# Substitutions in a nanobody against a tetratricopeptide repeat protein

The starting design is a 123-residue nanobody (VHH), modelled with its three CDR loops against an arginine-rich helical surface of a tetratricopeptide repeat-containing protein from Micromonospora haikouensis.

Starting nanobody: QVQLVESGGGLVQAGGSLRLSCAASGSVSSDDTMGWYRQAPGKERELVAAIYGSFLTRYADSVKGRFTISRDNAKNTVYLQMNSLKPEDTAVYYCNFRKSRGWGGDTDEDEYWGKGTPVTVSS

Target: MYLNRTLRLVPTTKVRDRATYVIRRASAQAQLGEADHAASLLAEAIPLIREAPSERNLRRVVRARQRLPFTKIDPRARALDAQLATLGA

Predicted complex (target, then binder):
Amino acid sequence: MYLNRTLRLVPTTKVRDRATYVIRRASAQAQLGEADHAASLLAEAIPLIREAPSERNLRRVVRARQRLPFTKIDPRARALDAQLATLGA
Amino acid sequence: QVQLVESGGGLVQAGGSLRLSCAASGSVSSDDTMGWYRQAPGKERELVAAIYGSFLTRYADSVKGRFTISRDNAKNTVYLQMNSLKPEDTAVYYCNFRKSRGWGGDTDEDEYWGKGTPVTVSS
Repeated sequence: MYLNRTLRLVPTTKVRDRATYVIRRASAQAQLGEADHAASLLAEAIPLIREAPSERNLRRVVRARQRLPFTKIDPRARALDAQLATLGA
Repeated sequence: QVQLVESGGGLVQAGGSLRLSCAASGSVSSDDTMGWYRQAPGKERELVAAIYGSFLTRYADSVKGRFTISRDNAKNTVYLQMNSLKPEDTAVYYCNFRKSRGWGGDTDEDEYWGKGTPVTVSS
């Protein structure tokens, strides 16, 4: 409860930096072969990017996603890709 | 190194259509970001459309519903289909390419620009 109220007051630059951190963690997990964990971290980053939009973070999250070793039809890839699509327009 | 060659610009009447092409040569990857920017005389260069890897597209509000960006990874070519053109779309259109130097959480990018292709939309 208290942490949620504190985070609501956090400046946009801190939300943007958190998104960067989470995406970088996802990339590190992917390099270690932890594809499911990487996908989960990318999914966590998406609402942060929506809240604090950044072209650099958009490029980062898409690149990290494309480097995951999922086929196009993998349910994990399709679920994440549906979430990523909400950042477009 | 990456080299970009734009084509497809020209003179067109309002309400008309044009299709711009940008062929990229050199070291290109399907996860790189490609886009179109434009610059009218006396104005700053502005983003028109971008395609992020093979997944995501974004558009300037002024062109949404009229312009469509797409890419052909086999040809390393990005396209901009411009429909319902208006005089305010008159500008030099530039292809842009952003190449990652690392993994998906990269801190470094190389940026490349084409020489531009002029588009004039007459009343």

Numbering is sequential along each chain, and residues are the binder's unless marked as the target's. In CDR2, Tyr52, Phe55 and Leu56 cover a patch around target Leu58 and Val62, while Arg58 pairs with target Glu55. Asp31 in CDR1 and Glu109 in CDR3 form salt bridges with target arginines.

All structures, and all verdicts on binding, are computed rather than measured. Each variant is built on and compared with the parent sequence, the best design so far.

1. What does p.Arg58His/p.Tyr59Ile/p.Ser100Gln/p.Trp103Tyr do? Predicted affinity decreases sharply. His58 loses arginine's salt bridge to target Glu55 and its hydrogen bond to the target Leu87 backbone. In CDR3, Gln100 gains a hydrogen bond to target Arg63 and Tyr103 preserves the packing, so the damage may lie in CDR2, though no substitution is isolated.

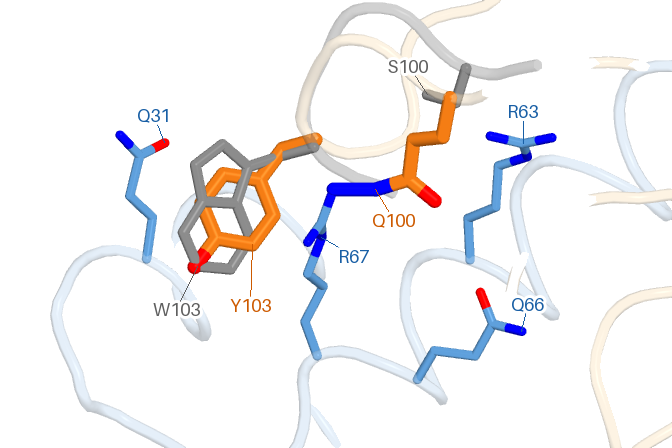
Substitutions p.Trp103Tyr/p.Ser100Gln near target Gln31, Arg63 and Arg67, with old side chains gray, new ones orange and target residues blue. In every panel, a dashed line is a polar contact in that particular model; the text goes by what most predictions agree on, which may be fewer bonds.

2. How does p.Tyr52His/p.Ser54Asp/p.Phe55Tyr/p.Gly104Thr fare? There is a large decrease in predicted affinity, and no reliable pose emerges. Tyr52 and Phe55 both rest on target Val62 in the parent sequence, and more polar replacements may suit that hydrophobic spot poorly.

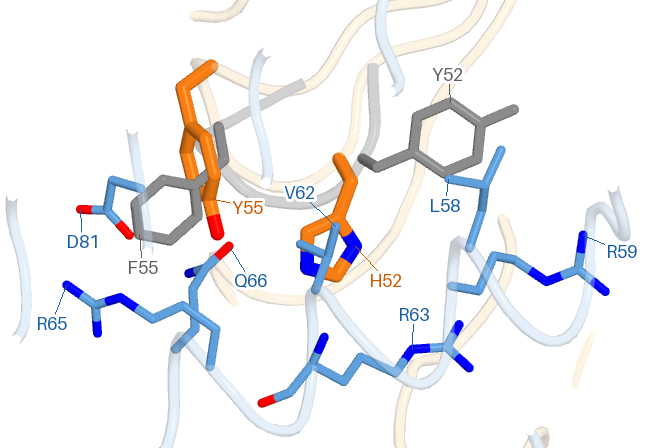
Substitutions p.Tyr52His/p.Phe55Tyr overlaid on the parent pose, near target Leu58, Val62 and Gln66.

3. Does p.Asp108Ala make a difference? Predicted affinity is about the same, so the parent sequence stays. This CDR3 aspartate has no stable partner to lose, and alanine only grazes target Arg56.

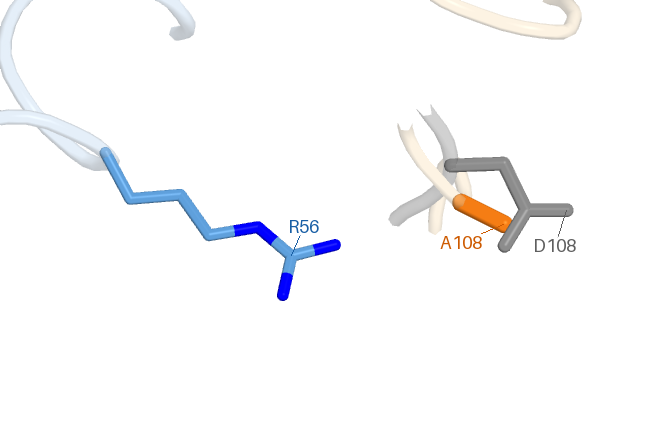
Substitution p.Asp108Ala beside target Arg56.

4. What follows from p.Trp103Leu? Predicted affinity holds steady, and the substitution is not kept. Tryptophan lies against target Gln31 and Arg67, whereas leucine hardly reaches them, suggesting that the ring's packing brings little net benefit.

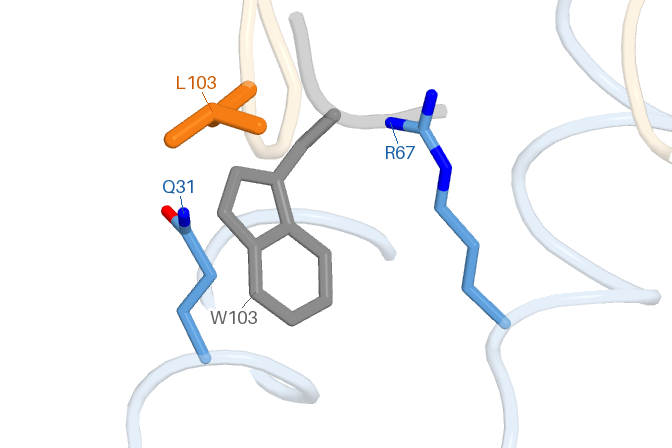
Substitution p.Trp103Leu beside target Gln31 and Arg67.

5. What is the effect of p.Arg98Leu/p.Thr107Ile? Predicted affinity decreases. Leu98 still leans on target Arg59 and removes a positive charge beside it, while position 107 shifts from target Arg24 to target Arg60. These CDR3 contacts do not clearly explain the loss.

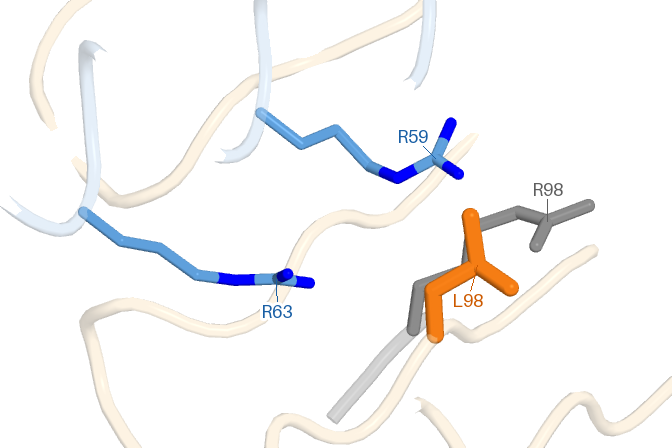
Substitution p.Arg98Leu with target Arg59 and Arg63.

6. How does the design respond to p.Gly105Tyr? Its predicted affinity is essentially unchanged, and glycine stays. Backbone hydrogen bonds from this CDR3 position to target Arg24 and Ser27 give way to a glancing contact, so they appear dispensable.

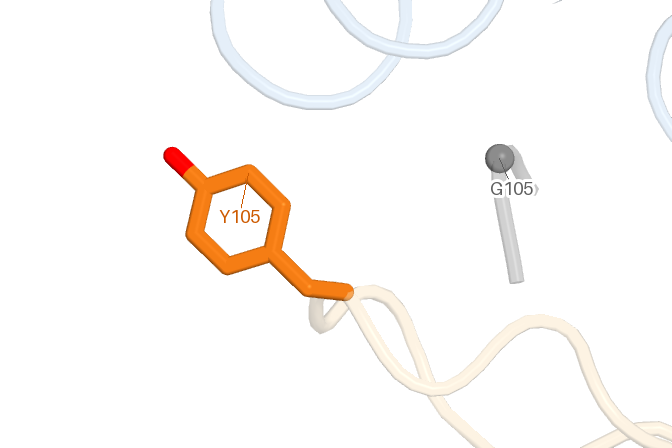
Substitution p.Gly105Tyr, with the old binder overlaid on the new pose.

7. What happens with p.Leu56Met/p.Arg58Leu/p.Arg98Ser/p.Lys99Glu? Predicted affinity decreases greatly, and the binder cannot be placed with confidence. Leucine cannot reproduce the salt bridge from Arg58 to target Glu55, one plausible cause among four simultaneous changes.

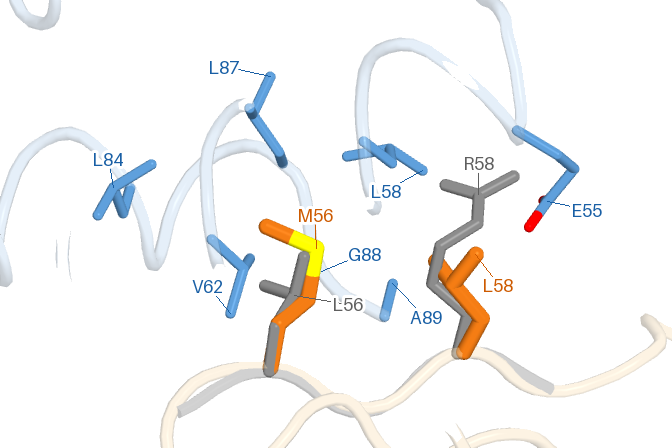
Substitutions p.Leu56Met/p.Arg58Leu overlaid on the parent pose, near target Glu55, Leu58 and Leu87.

8. Where does p.Tyr52Ala/p.Gly53Asp/p.Phe55Asp/p.Ser100Arg lead? It brings a steep decrease in predicted affinity, with no dependable pose. Two rings covering target Val62 disappear, and position 100, which adjoins target Arg63 in the parent sequence, becomes positive. Lost packing and repulsion could both contribute.

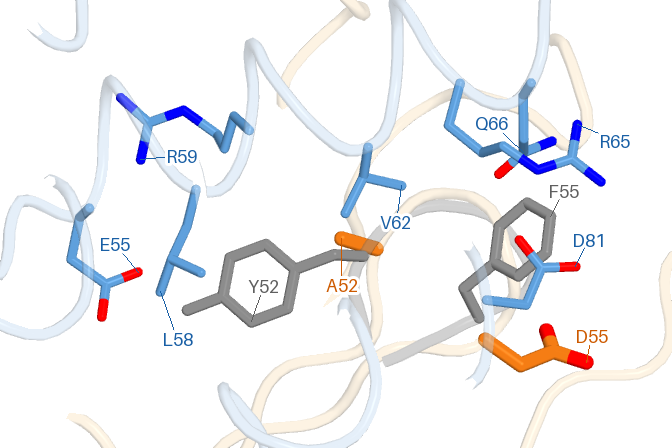
Substitutions p.Tyr52Ala/p.Phe55Asp overlaid on the parent pose, near target Glu55, Val62 and Asp81.

9. What does p.Phe55Leu/p.Asp108Ala do? Predicted affinity increases, and this becomes the parent sequence. Leu55 keeps the packing on target Val62, Arg65 and Gln66 but leaves target Asp81, and Thr107 gains a hydrogen bond to target Arg24. Since p.Asp108Ala alone is neutral, leucine is the likelier cause, perhaps fitting more easily than a rigid ring.

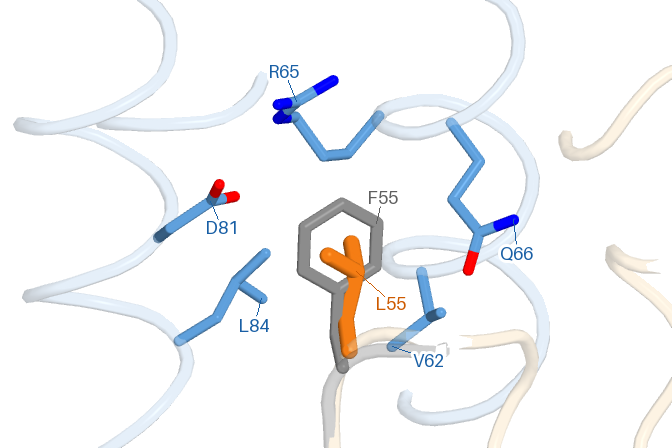
Substitution p.Phe55Leu among target Val62, Arg65, Gln66 and Asp81.

10. How does p.Leu55Arg/p.Arg58His/p.Lys99Arg/p.Ala108Glu compare? Predicted affinity decreases substantially, leaving the pose uncertain. Arg55 would bring positive charge near target Arg65, and the shorter, mostly neutral His58 is unlikely to pair with target Glu55. Either might be costly.

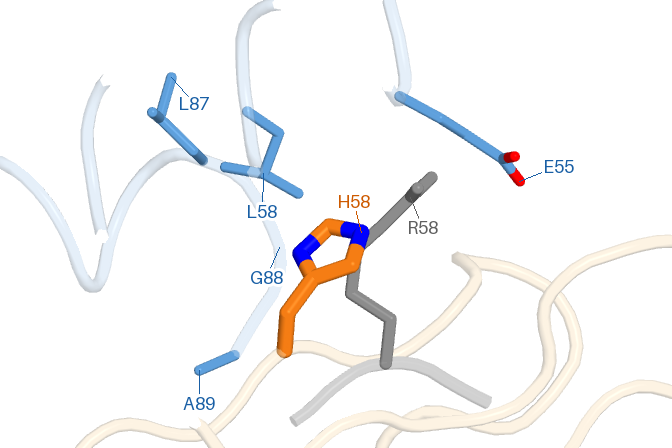
Substitution p.Arg58His near target Glu55, Leu58 and Leu87.

11. What comes of p.Ser30Lys/p.Tyr52Lys? A large decrease in predicted affinity follows, without a trustworthy pose. The tyrosine that hydrogen-bonds to target Glu55 and covers target Leu58, Arg59 and Val62 is gone, and two added lysines probably sit badly against this basic surface.

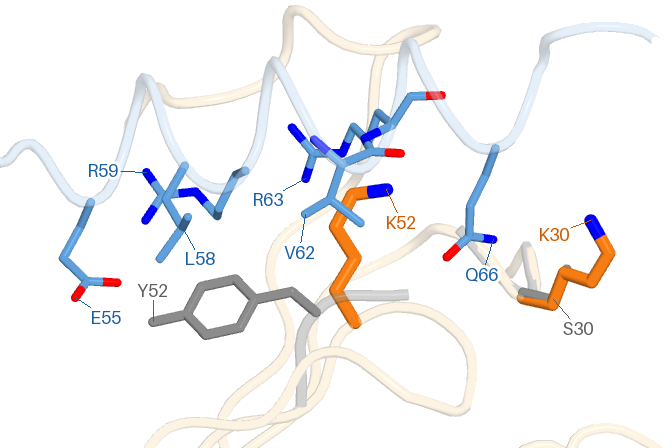
Substitutions p.Tyr52Lys/p.Ser30Lys overlaid on the parent pose, near target Glu55, Arg59 and Gln66.

12. Does p.Glu109Asn make a difference? Predicted affinity decreases. Glutamate forms salt bridges with target Arg59 and Arg63, while the shorter, neutral asparagine finds no lasting partner. Asp31 also loses its bridge to target Arg67. A new one from Asp106 to target Arg59 apparently cannot compensate.

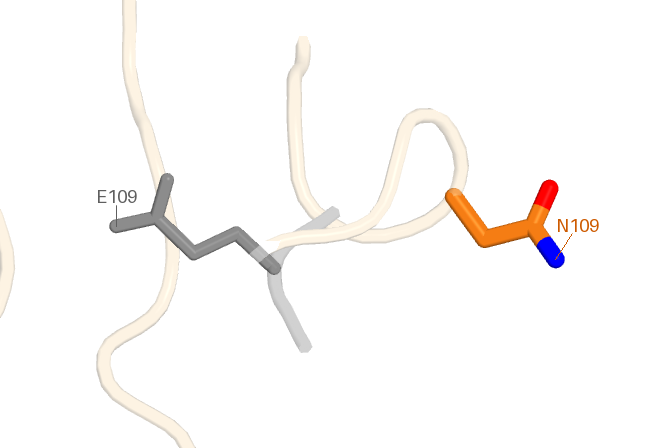
Substitution p.Glu109Asn, with the old binder overlaid on the new pose.

13. What is the result of p.Asp31Glu/p.Tyr52Gln? Predicted affinity decreases steeply, and no convincing pose is found. Glu31 retains the charge that pairs with target Arg67, albeit on a longer side chain, so losing the broad Tyr52 ring seems the likelier cause.

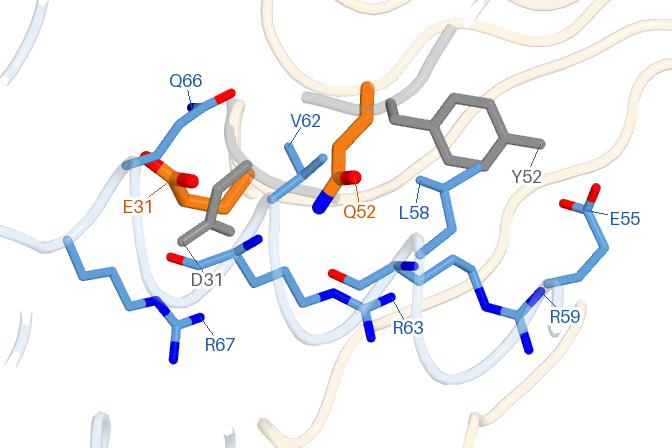
Substitutions p.Tyr52Gln/p.Asp31Glu overlaid on the parent pose, near target Glu55, Val62 and Arg67.

14. How does p.Leu56Gly/p.Ala108Gln fare? The variant shows a large decrease in predicted affinity and has no reliable placement. Glycine cannot replace the packing of Leu56 on target Val62, Leu87 and Gly88. That probably matters more than the change at peripheral position 108.

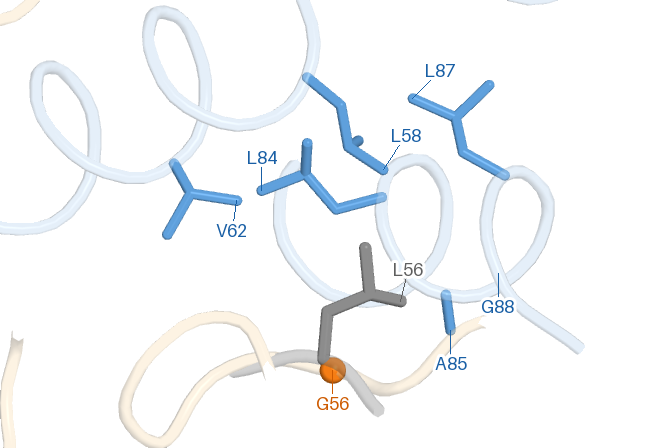
Substitution p.Leu56Gly near target Val62, Leu87 and Gly88.

15. What happens with p.Trp103Ser? Predicted affinity increases, and serine is carried forward. Packing on target Ala30, Gln31 and Arg67 gives way to a backbone hydrogen bond to that arginine. Asp106 gains a salt bridge to target Arg24 as Gly105 and Thr107 lose their bonds to it. Shedding bulk may let CDR3 settle more favorably.

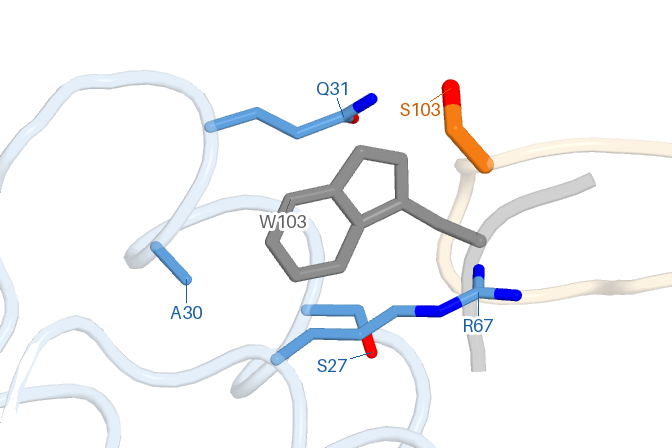
Substitution p.Trp103Ser near target Ala30, Gln31 and Arg67.

16. What does p.Tyr52Leu/p.Arg98Ile do? It decreases predicted affinity. Ile98 still contacts target Arg59, and Leu52 still covers target Leu58, Arg59 and Val62. Leucine has no hydroxyl to bond to target Glu55, however, which may contribute alongside lost CDR1 contacts.

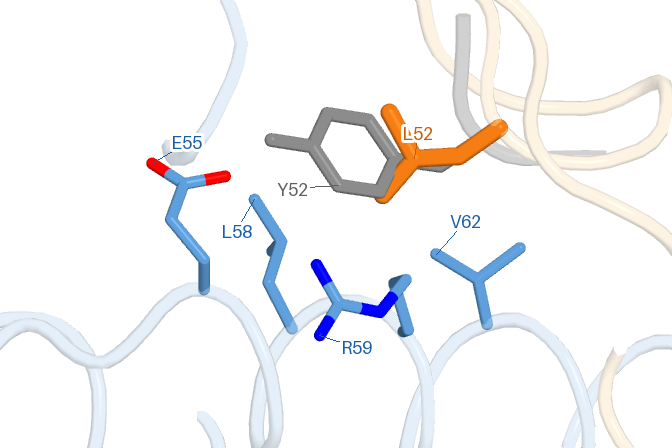
Substitution p.Tyr52Leu with target Glu55, Leu58, Arg59 and Val62.

17. How does p.Ser103Gly compare? Predicted affinity stays level, and serine remains. The backbone hydrogen bond to target Arg67 is lost, which suggests that small size matters more here than that bond.

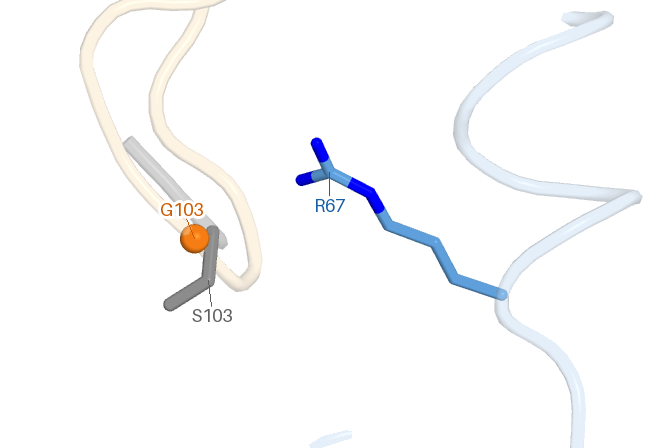
Substitution p.Ser103Gly beside target Arg67.

18. What follows from p.Val28Ile/p.Arg98Val/p.Lys99Asn/p.Thr107Val? Predicted affinity increases, and all four enter the parent sequence. Val98 rests on target Arg59 without arginine's like charge, Val107 newly meets target Arg63, and positions 28 and 99 make no stable contact. Reduced positive charge may help, but variants 5 and 16 also remove Arg98 and lose ground, so no single substitution earns the credit.

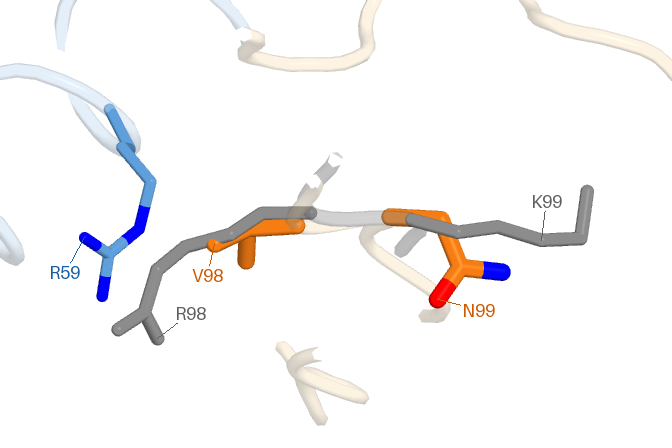
Substitutions p.Arg98Val/p.Lys99Asn with target Arg59.

19. What is the effect of p.Ser30Tyr/p.Asp106Trp? Predicted affinity is about unchanged, and neither is kept. Tyr30 retains the backbone hydrogen bond to target Gln66 and adds packing there, while Trp106 forfeits the salt bridge to target Arg24. The effects may cancel, or both may be small.

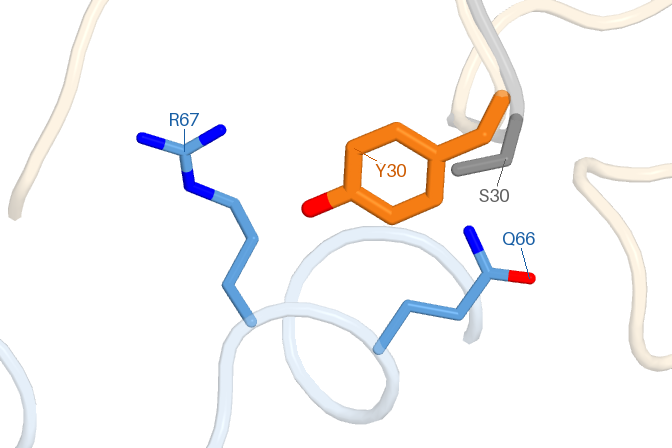
Substitution p.Ser30Tyr beside target Gln66 and Arg67.

The best design overall is variant 18, with a confidently modelled interface and a large increase in predicted affinity over the start. It carries p.Val28Ile/p.Phe55Leu/p.Arg98Val/p.Lys99Asn/p.Trp103Ser/p.Thr107Val/p.Asp108Ala.

Final nanobody: QVQLVESGGGLVQAGGSLRLSCAASGSISSDDTMGWYRQAPGKERELVAAIYGSLLTRYADSVKGRFTISRDNAKNTVYLQMNSLKPEDTAVYYCNFVNSRGSGGDVAEDEYWGKGTPVTVSS

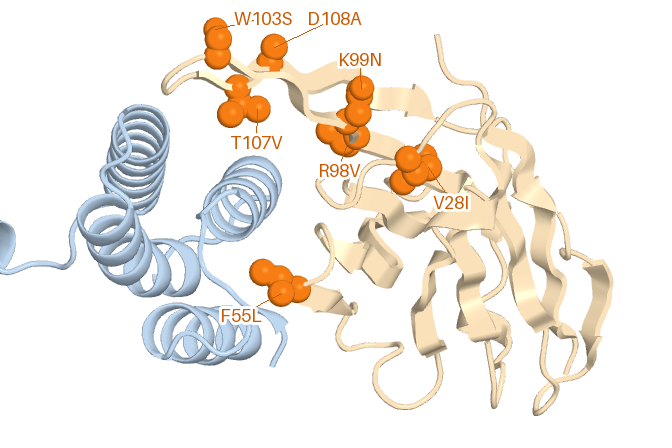
The final complex, with the target pale blue, the binder pale orange and side chains that differ from the start as orange spheres.

Against this target, the predictions favor a hydrophobic CDR2 core: Tyr52, Leu55 and Leu56 over the surface around target Leu58, Val62 and Leu87, with Tyr52 and Arg58 both engaging target Glu55. Much of that evidence comes from combined substitutions. Around the core, they favor acidic side chains that reach target arginines, most clearly Glu109 and plausibly Asp31. In CDR3 they also favor a small residue at 103 and, as part of a group, valines at 98 and 107. They disfavor variants that replace Tyr52 or Arg58, put a charge at 55, strip the side chain from 56 or neutralize Glu109.